# Loop variants of a nanobody against a VRR-NUC domain-containing protein

The target, a VRR-NUC domain-containing protein, had the sequence: MSIFETVPAKPRKPCIPSEHEDQVALIQWFDMQYPSLRGRLAACPNGGQRNAVVAAKLKAEGVRAGYPDLNLLTPRHGFAGLFIELKRERGGALQSDQADWLDWLNEQGFMAVVCKGFEAAKEAITNYLATTENHRGEPK

The starting binder, a nanobody of 116 residues, had the sequence: QLQLVESGGGLVQAGGSMRLSCAASGTNRNYVMGWHRQAPGKQRELVAKIFGELIDYDDSVKGRFTISRDNTKNTVYLQMNSLKVEDTAVYYCAARRPYELEPPYWGQGTQVTVSS

Modelled complex:
Amino acid sequence: MSIFETVPAKPRKPCIPSEHEDQVALIQWFDMQYPSLRGRLAACPNGGQRNAVVAAKLKAEGVRAGYPDLNLLTPRHGFAGLFIELKRERGGALQSDQADWLDWLNEQGFMAVVCKGFEAAKEAITNYLATTENHRGEPK
Amino acid sequence: QLQLVESGGGLVQAGGSMRLSCAASGTNRNYVMGWHRQAPGKQRELVAKIFGELIDYDDSVKGRFTISRDNTKNTVYLQMNSLKVEDTAVYYCAARRPYELEPPYWGQGTQVTVSS
Repeated sequence: MSIFETVPAKPRKPCIPSEHEDQVALIQWFDMQYPSLRGRLAACPNGGQRNAVVAAKLKAEGVRAGYPDLNLLTPRHGFAGLFIELKRERGGALQSDQADWLDWLNEQGFMAVVCKGFEAAKEAITNYLATTENHRGEPK
Repeated sequence: QLQLVESGGGLVQAGGSMRLSCAASGTNRNYVMGWHRQAPGKQRELVAKIFGELIDYDDSVKGRFTISRDNTKNTVYLQMNSLKVEDTAVYYCAARRPYELEPPYWGQGTQVTVSS
């Protein structure tokens, strides 16, 4: 009897986590995976429901629309740090103020990217922190 | 609008070397810069890309081609060594932001012909 003769189980379609759920999971994963950098993947609180009075106060204090959700400010690969705009795995759209911030940060010498879901963000951070391999590019 | 101009193409014998250049009309530091090629009757394919110090190559050119950049000249290079007849193509420089899937900016292309 061959294992290739069995009828495979139909894959269950996963629930799509919220941006909040993905961000919580990512922070927890990061602190466990990189204990020497624990606490250095940091969030900017740039969302949430607010009445007009609170929103005006925060704007006056310098909260900026579209600023990326997460940053990791340790230099790698010629970048001064990493910024991540975290989106839901499906359906998350990049807004114009978010794109403007990412463009400006890239121009300033940061790596600024969009990650759709936990796995994409985990991969981006892992690649950012990995040692650069020589692929016959510029010497380090 | 970022404008890209390729140069350095031409005719070369198999086993030879050639360097392509891509000059950008402004700073390209914030772009993923890439070289693509299109052989006759084939789809355009990525050859190499560079963003900051991060570099990636198509398997068919690893060990033979080297992408590099000079940010003071807003120029990206493709050093092609050990050229083969199958490397014959029009080579295009491309630029995209890191969050874009496809490059919106392309050069006009430069012909590379490798003769046996």

The site on the target comprised a helical stretch bearing Leu102, Asp103, Asn106 and Glu107, a hydrophobic strand from Met111 to Val114, and loops contributing His77, Gly78, Phe79, Leu94, Gly137 and Glu138. Residues are numbered sequentially along each chain, without an antibody numbering scheme. All structures were computed, so every effect on binding is a prediction rather than a measurement.

Each mutant was made from the best design so far and compared with it. Initially this was the starting nanobody, which could not be placed on the target with confidence.

## CDR2 and its neighbouring loops

According to the prediction, the Tyr57Val mutant bound about as well as the starting design. The valine, in CDR2, made no consistent contact with the target, suggesting that the aromatic ring it replaced had contributed little. The swap was not retained.

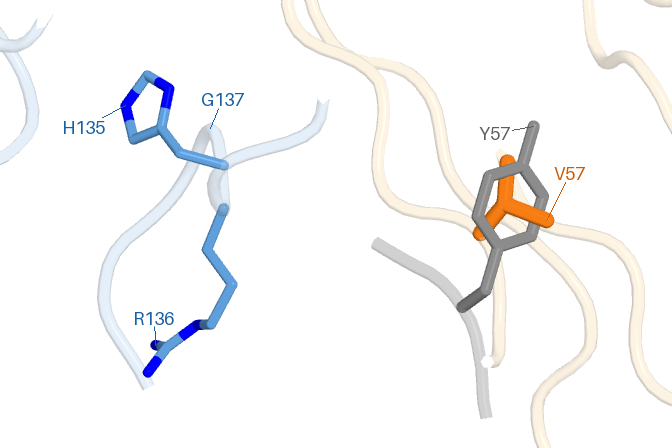
Tyr57Val is shown with the old side chain in gray, the new one in orange and target residues His135, Arg136 and Gly137 in blue. Throughout, dashed lines are the polar contacts of just the one model drawn; the text goes by what most predictions agree on, which may be fewer bonds.

The computed effect of Phe51Ile/Tyr57Leu/Tyr99Leu on binding was negative. Aromatic rings in CDR2 and CDR3 gave way to smaller aliphatic side chains, and the binder's placement remained uncertain. Lost packing surface was a possible cause, but no single swap could be blamed.

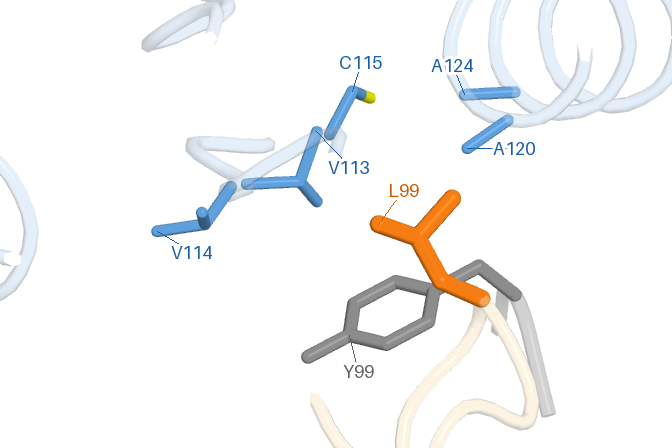
Tyr99Leu is shown near target Val113, Val114 and Cys115, with the old binder laid onto the new pose.

Given Leu54Asn, the model expected diminished binding. A hydrophobic CDR2 side chain became an amide of similar size, which is costlier to bury. Neither version had a reliable pose against which to check that explanation.

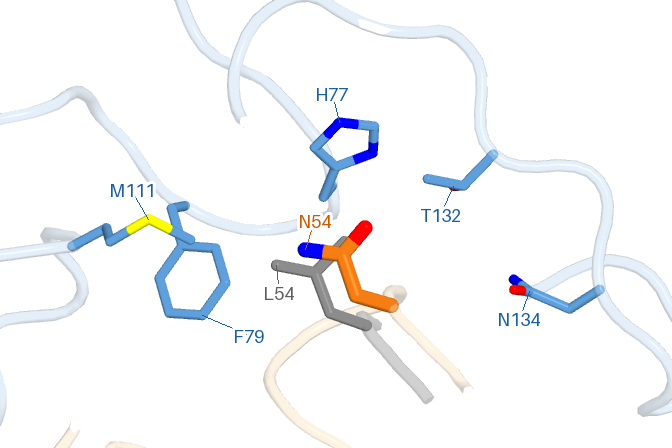
Leu54Asn is shown with target His77, Phe79 and Met111.

Carrying Leu54Ser, the binder was predicted to attach less firmly. Again no contacts could be assigned, but serine and asparagine are both polar, and their shared outcome suggested that this position benefited from the nonpolar bulk of leucine.

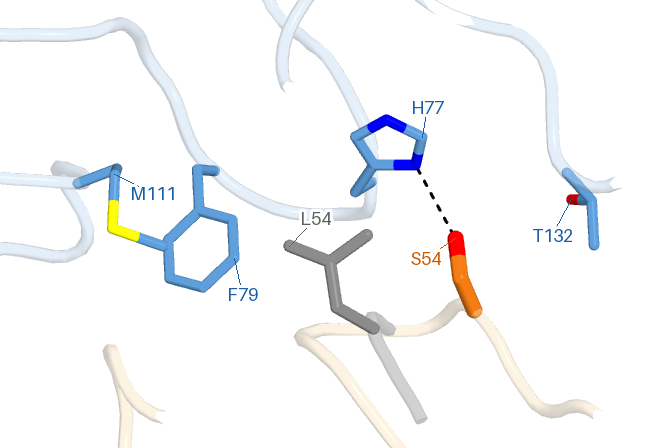
Leu54Ser appears beside target His77, Phe79, Met111 and Thr132.

When Gly52Asp was introduced into CDR2, modelled binding weakened. Aspartate adds charge and restricts a backbone that glycine leaves free to turn tightly. Either might have mattered, although the complex was too uncertain to tell.

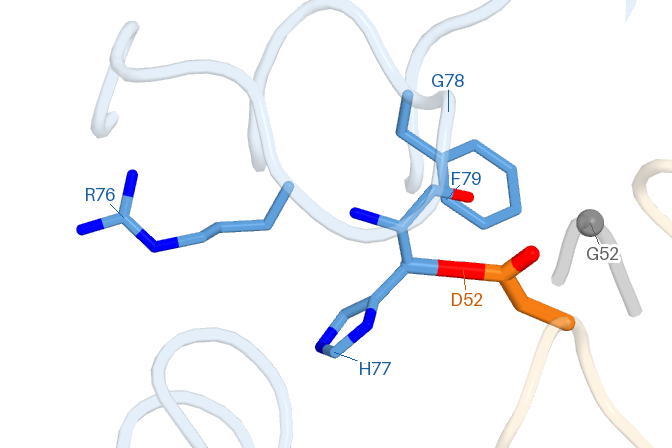
Gly52Asp is drawn with the target loop from Arg76 to Phe79.

The prediction had the Phe51Arg mutant binding worse than the starting design. No dependable pose emerged, so the cause could only be inferred from chemistry: a flat hydrophobic ring in CDR2 had become a flexible, strongly hydrated cation.

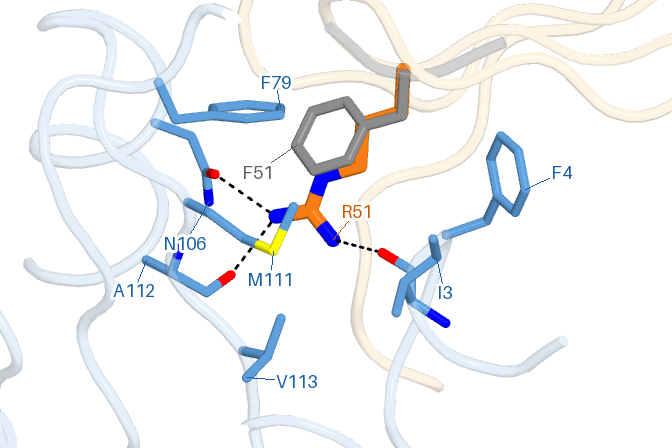
Phe51Arg is shown among target residues including Phe79, Asn106 and Met111.

The predicted effect of Phe51Lys was also negative. Its contacts were likewise unresolved, but the agreement between lysine and arginine suggested that a long, positively charged side chain was a poor substitute for the ring.

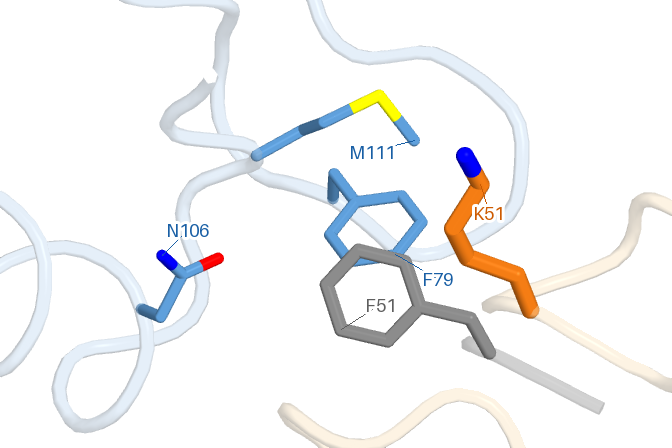
Phe51Lys is shown with target Phe79, Asn106 and Met111.

## CDR1 together with CDR2 and CDR3

With Asn30Trp/Gly52Ser/Arg97Tyr, binding was expected to diminish. This mutant added bulk to CDR1, removed a glycine from CDR2 and took a positive charge from CDR3. Without a trustworthy placement, these contributions could not be separated.

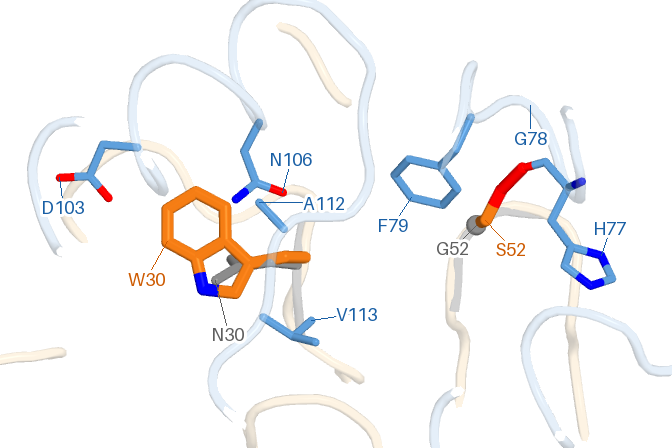
Asn30Trp and Gly52Ser are shown with target residues including His77, Phe79 and Asn106, the old binder being laid onto the new pose.

Bearing Arg29Glu/Glu53Gly/Tyr57His, the binder attached less firmly in the model. The swaps reversed a charge in CDR1 and, in CDR2, removed an acidic side chain and shrank an aromatic one. The binding geometry stayed unsettled and offered no explanation.

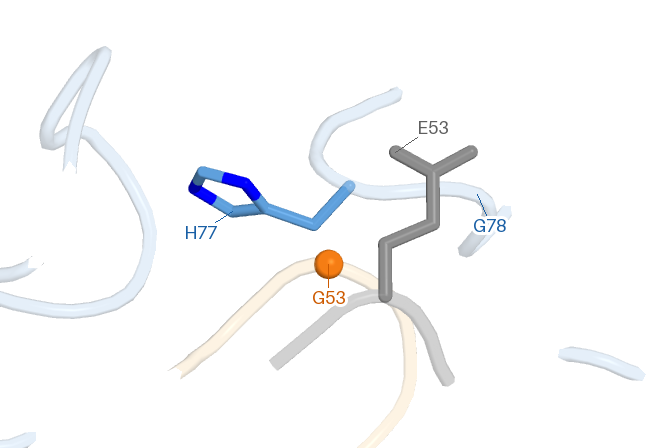
Glu53Gly is drawn beside target His77 and Gly78.

On introduction of Asn30Leu/Gly52Trp/Tyr99Lys, predicted binding weakened. All three loops changed, and no contacts were secure. Every mutant that replaced the binder's Gly52 had now fared worse, consistent with a preference for glycine, though only the aspartate was tested alone. The starting nanobody remained the best design so far.

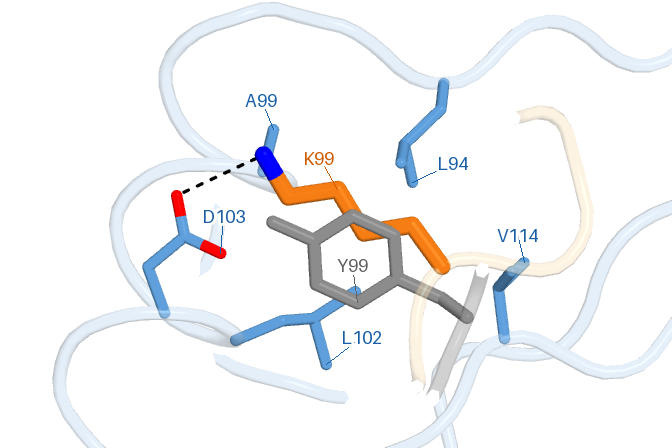
Tyr99Lys is shown with target Leu94, Ala99, Leu102, Asp103 and Val114.

## The target's His77 loop and helix

According to the prediction, the Glu53Leu mutant bound better than the starting design, and it became the best design so far. The binder now took a defined position, with Leu53 of CDR2 resting against target His77 and Gly78 and forming a backbone-to-backbone hydrogen bond with His77. Because such a bond requires no particular side chain, leucine may have helped through packing or by being easier than glutamate to withdraw from water.

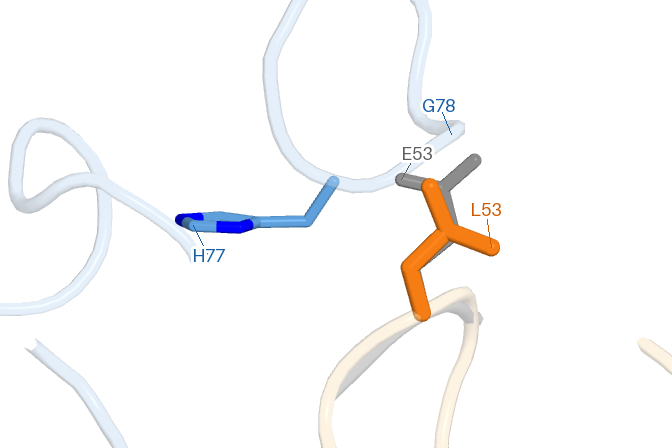
Glu53Leu is shown against target His77 and Gly78.

The computed effect of Asn28Ile/Asn30Gly/Leu53Glu was strongly positive, and this mutant was carried forward. In CDR1, position 28 made no lasting contact before or after, while Gly30 only grazed target Asn106 and Glu107, against which Asn30 had packed. The restored Glu53 kept the contacts of the leucine and added a hydrogen bond to the backbone of target Gly78. In CDR3, Arg97 gained a salt bridge with target Glu107.

Since position 53 had reverted, this design differed from the start only by Asn28Ile/Asn30Gly, so that pair accounted for its predicted advantage over the start. Removing the side chain at position 30 may have let the loops settle more comfortably against the helix, but neither CDR1 swap was tested alone.

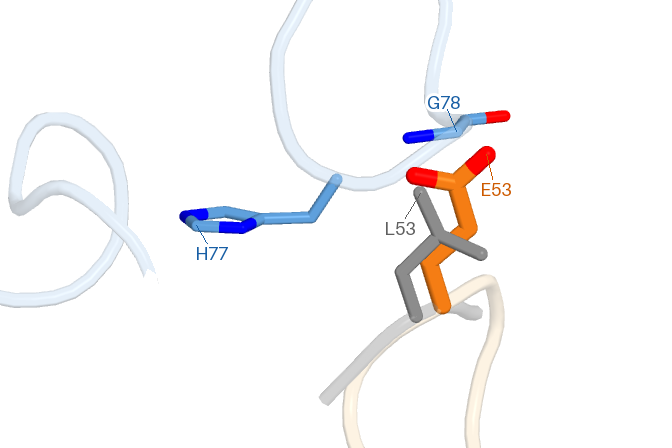
Leu53Glu is shown against target His77 and Gly78.

## CDR3 and the flanking loop contacts

Given Tyr99Asp, the model expected greatly diminished binding. Tyr99 of CDR3 had lain against target Leu94, Leu102, Asp103 and Val114 and hydrogen-bonded to Asp103, whereas aspartate merely brushed Val114. The binder shifted, and its Glu53 lost the hydrogen bond to target Gly78. A short carboxylate probably could not cover this largely hydrophobic patch, and it may also have been repelled by target Asp103.

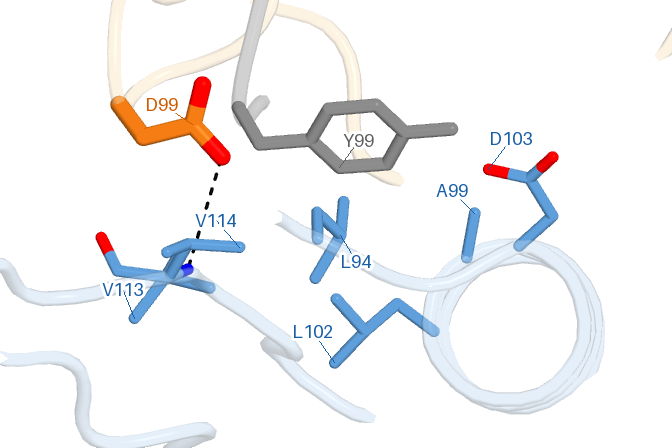
Tyr99Asp is drawn with target residues including Leu94, Leu102, Asp103 and Val114.

Carrying Arg97Asn, the binder was predicted to attach far less firmly. This CDR3 arginine had packed against target Asp103 and formed salt bridges with Asp103 and Glu107, which lie about a helical turn apart. With the shorter, neutral asparagine, the binder could no longer be placed reliably, suggesting that charge pairing helped anchor it to the helix.

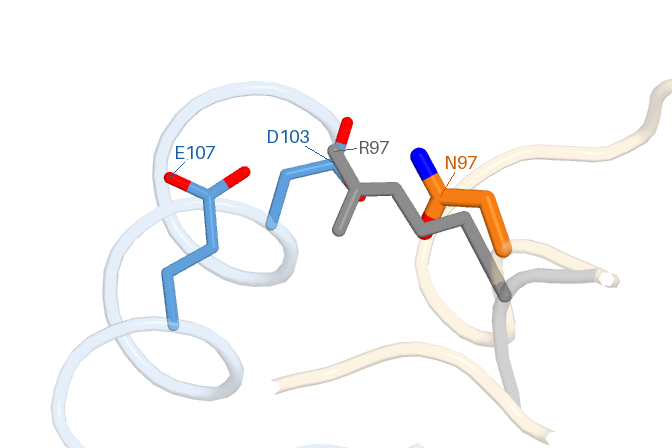
Arg97Asn is shown with target Asp103 and Glu107, the mutant being laid onto the earlier design's pose.

When Thr27Lys/Gly52Ser/Tyr99Val was introduced, modelled binding weakened sharply. In CDR1, Lys27 lost the contact that threonine had made with target Glu107, and in CDR3, Val99 retained only Leu102 among the tyrosine's partners. Ser52, by contrast, hydrogen-bonded to the backbone of target His77 and Gly78 and leaned on Phe79, where glycine had only skimmed the loop.

Elsewhere, binder Leu101 met target Leu94, and binder Glu100 came close to the like-charged target Glu5. The added contacts evidently did not offset the costs. Loss of the tyrosine was a plausible cause, although this mutant did not isolate it.

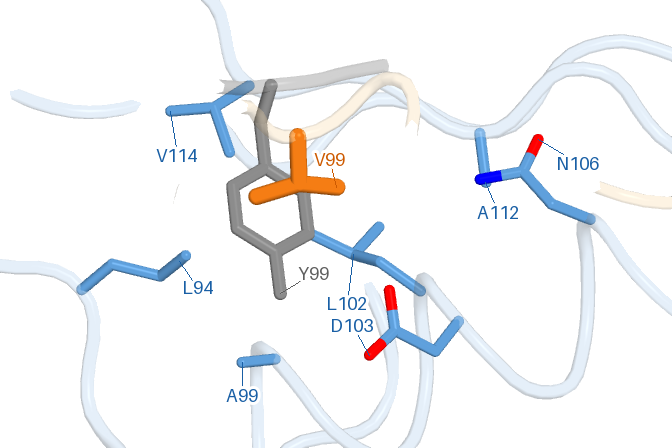
Tyr99Val appears among target residues including Leu94, Leu102, Asp103 and Val114.

The prediction had the Arg29His/Gly30Ser/Leu54Val mutant binding far worse than the best design so far. Previously, binder Arg29 had lightly touched the target from Asn106 to Gly109, Gly30 had grazed Asn106 and Glu107, and Leu54 had rested on His77. Afterwards no credible pose remained. Serine may have crowded the helix, or the shorter valine may have fallen short of His77, but a role for the lost arginine could not be excluded.

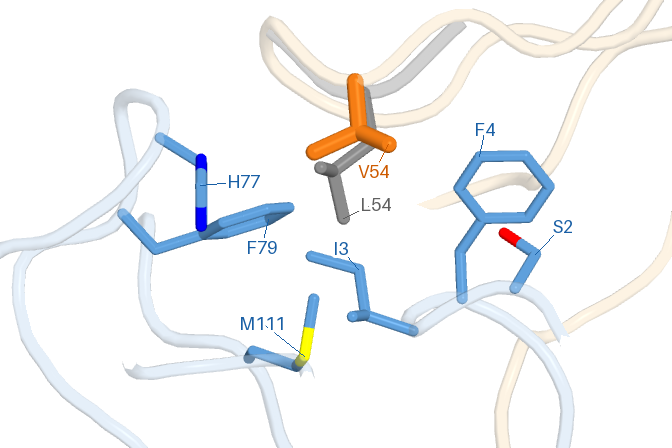
Leu54Val is shown with target residues including His77, Phe79 and Met111.

The predicted effect of Tyr99Trp was strongly negative. Tryptophan kept contact with target Leu102 and Val114 but gave up Leu94 and Asp103, including the hydrogen bond. Nearby in CDR3, Arg97 lost its salt bridge to target Glu107, and Pro98 lost its packing against target Asn106. Aromatic character alone thus seemed insufficient: the larger ring lacks the tyrosine hydroxyl and may have displaced its neighbours.

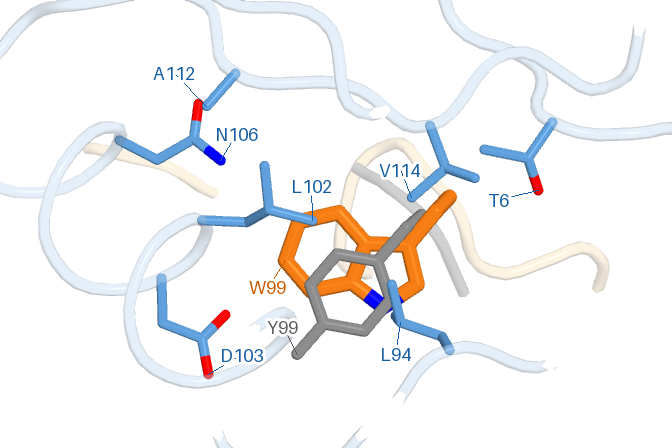
Tyr99Trp is drawn with target residues including Leu94, Leu102, Asp103, Asn106 and Val114.

Given Pro104Ala, the model expected improved binding, and the swap was kept. Neither residue at this CDR3 position made steady contact with the target, so the effect was presumably indirect. Binder Tyr99 extended its packing to target Val113, while Arg97 lost its packing against Asp103 and its salt bridge with Glu107 but stayed paired with Asp103. Releasing the backbone constraint of proline may have allowed the tyrosine to sit better against the strand.

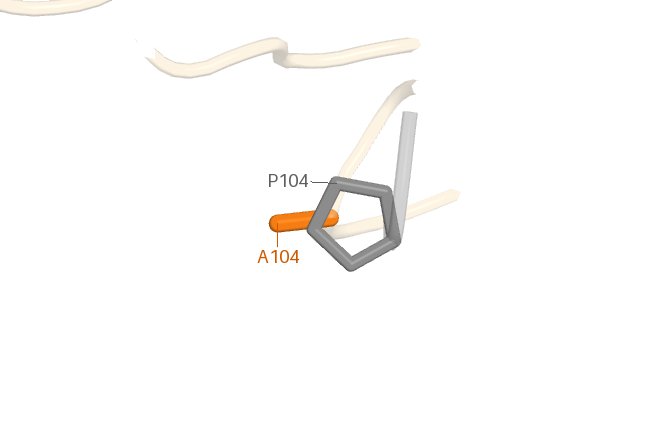
Pro104Ala is shown alone, with no target residue close enough to be drawn.

## The interface as a whole

The best design overall carried Asn28Ile/Asn30Gly/Pro104Ala. It was predicted to bind far better than the start, and its interface was modelled with confidence.

Its sequence was: QLQLVESGGGLVQAGGSMRLSCAASGTIRGYVMGWHRQAPGKQRELVAKIFGELIDYDDSVKGRFTISRDNTKNTVYLQMNSLKVEDTAVYYCAARRPYELEPAYWGQGTQVTVSS

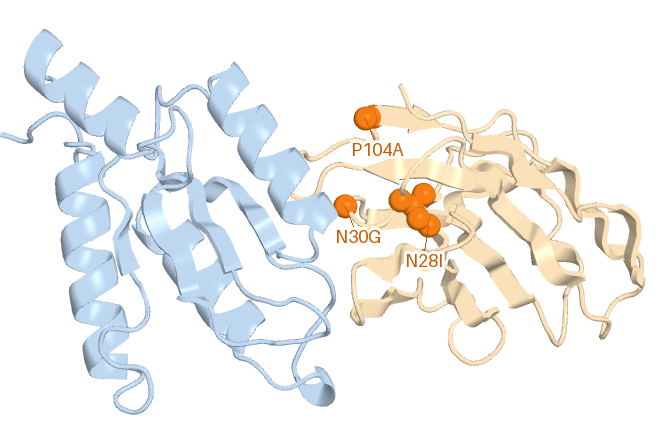
The final complex is shown with the target in pale blue, the binder in pale orange and the side chains that differ from the start as orange spheres.

The predictions favored a binder whose CDR3 matched both the hydrophobic and the acidic character of the site. Position 99 was best served by tyrosine, which covered target Leu94, Leu102, Val113 and Val114 while hydrogen-bonding to Asp103. Position 97 favored the long, positive arginine, paired with target Asp103, although its further bridge to Glu107 appeared dispensable. Binder Arg96 formed a salt bridge with target Glu138, Val32 lay against the same residue, and Pro98 met target Asn106, but these positions were never varied.

In CDR2, the models favored hydrophobic side chains on either side of Gly52 and Glu53, with Phe51 against target Phe79 and Met111, and Leu54 against target His77 and Gly137. Position 53 made its backbone hydrogen bond to His77 as either glutamate or leucine. In CDR1, where Thr27 rested on target Glu107, the preferred combination was Ile28 with Gly30. Like Ala104 in CDR3, this pair made little direct contact and may have acted through loop shape.

The predictions argued against positive charge at binder position 51, aspartate at 52, small polar residues at 54, a short neutral residue at 97, and replacing Tyr99 with either a small acid or a larger ring.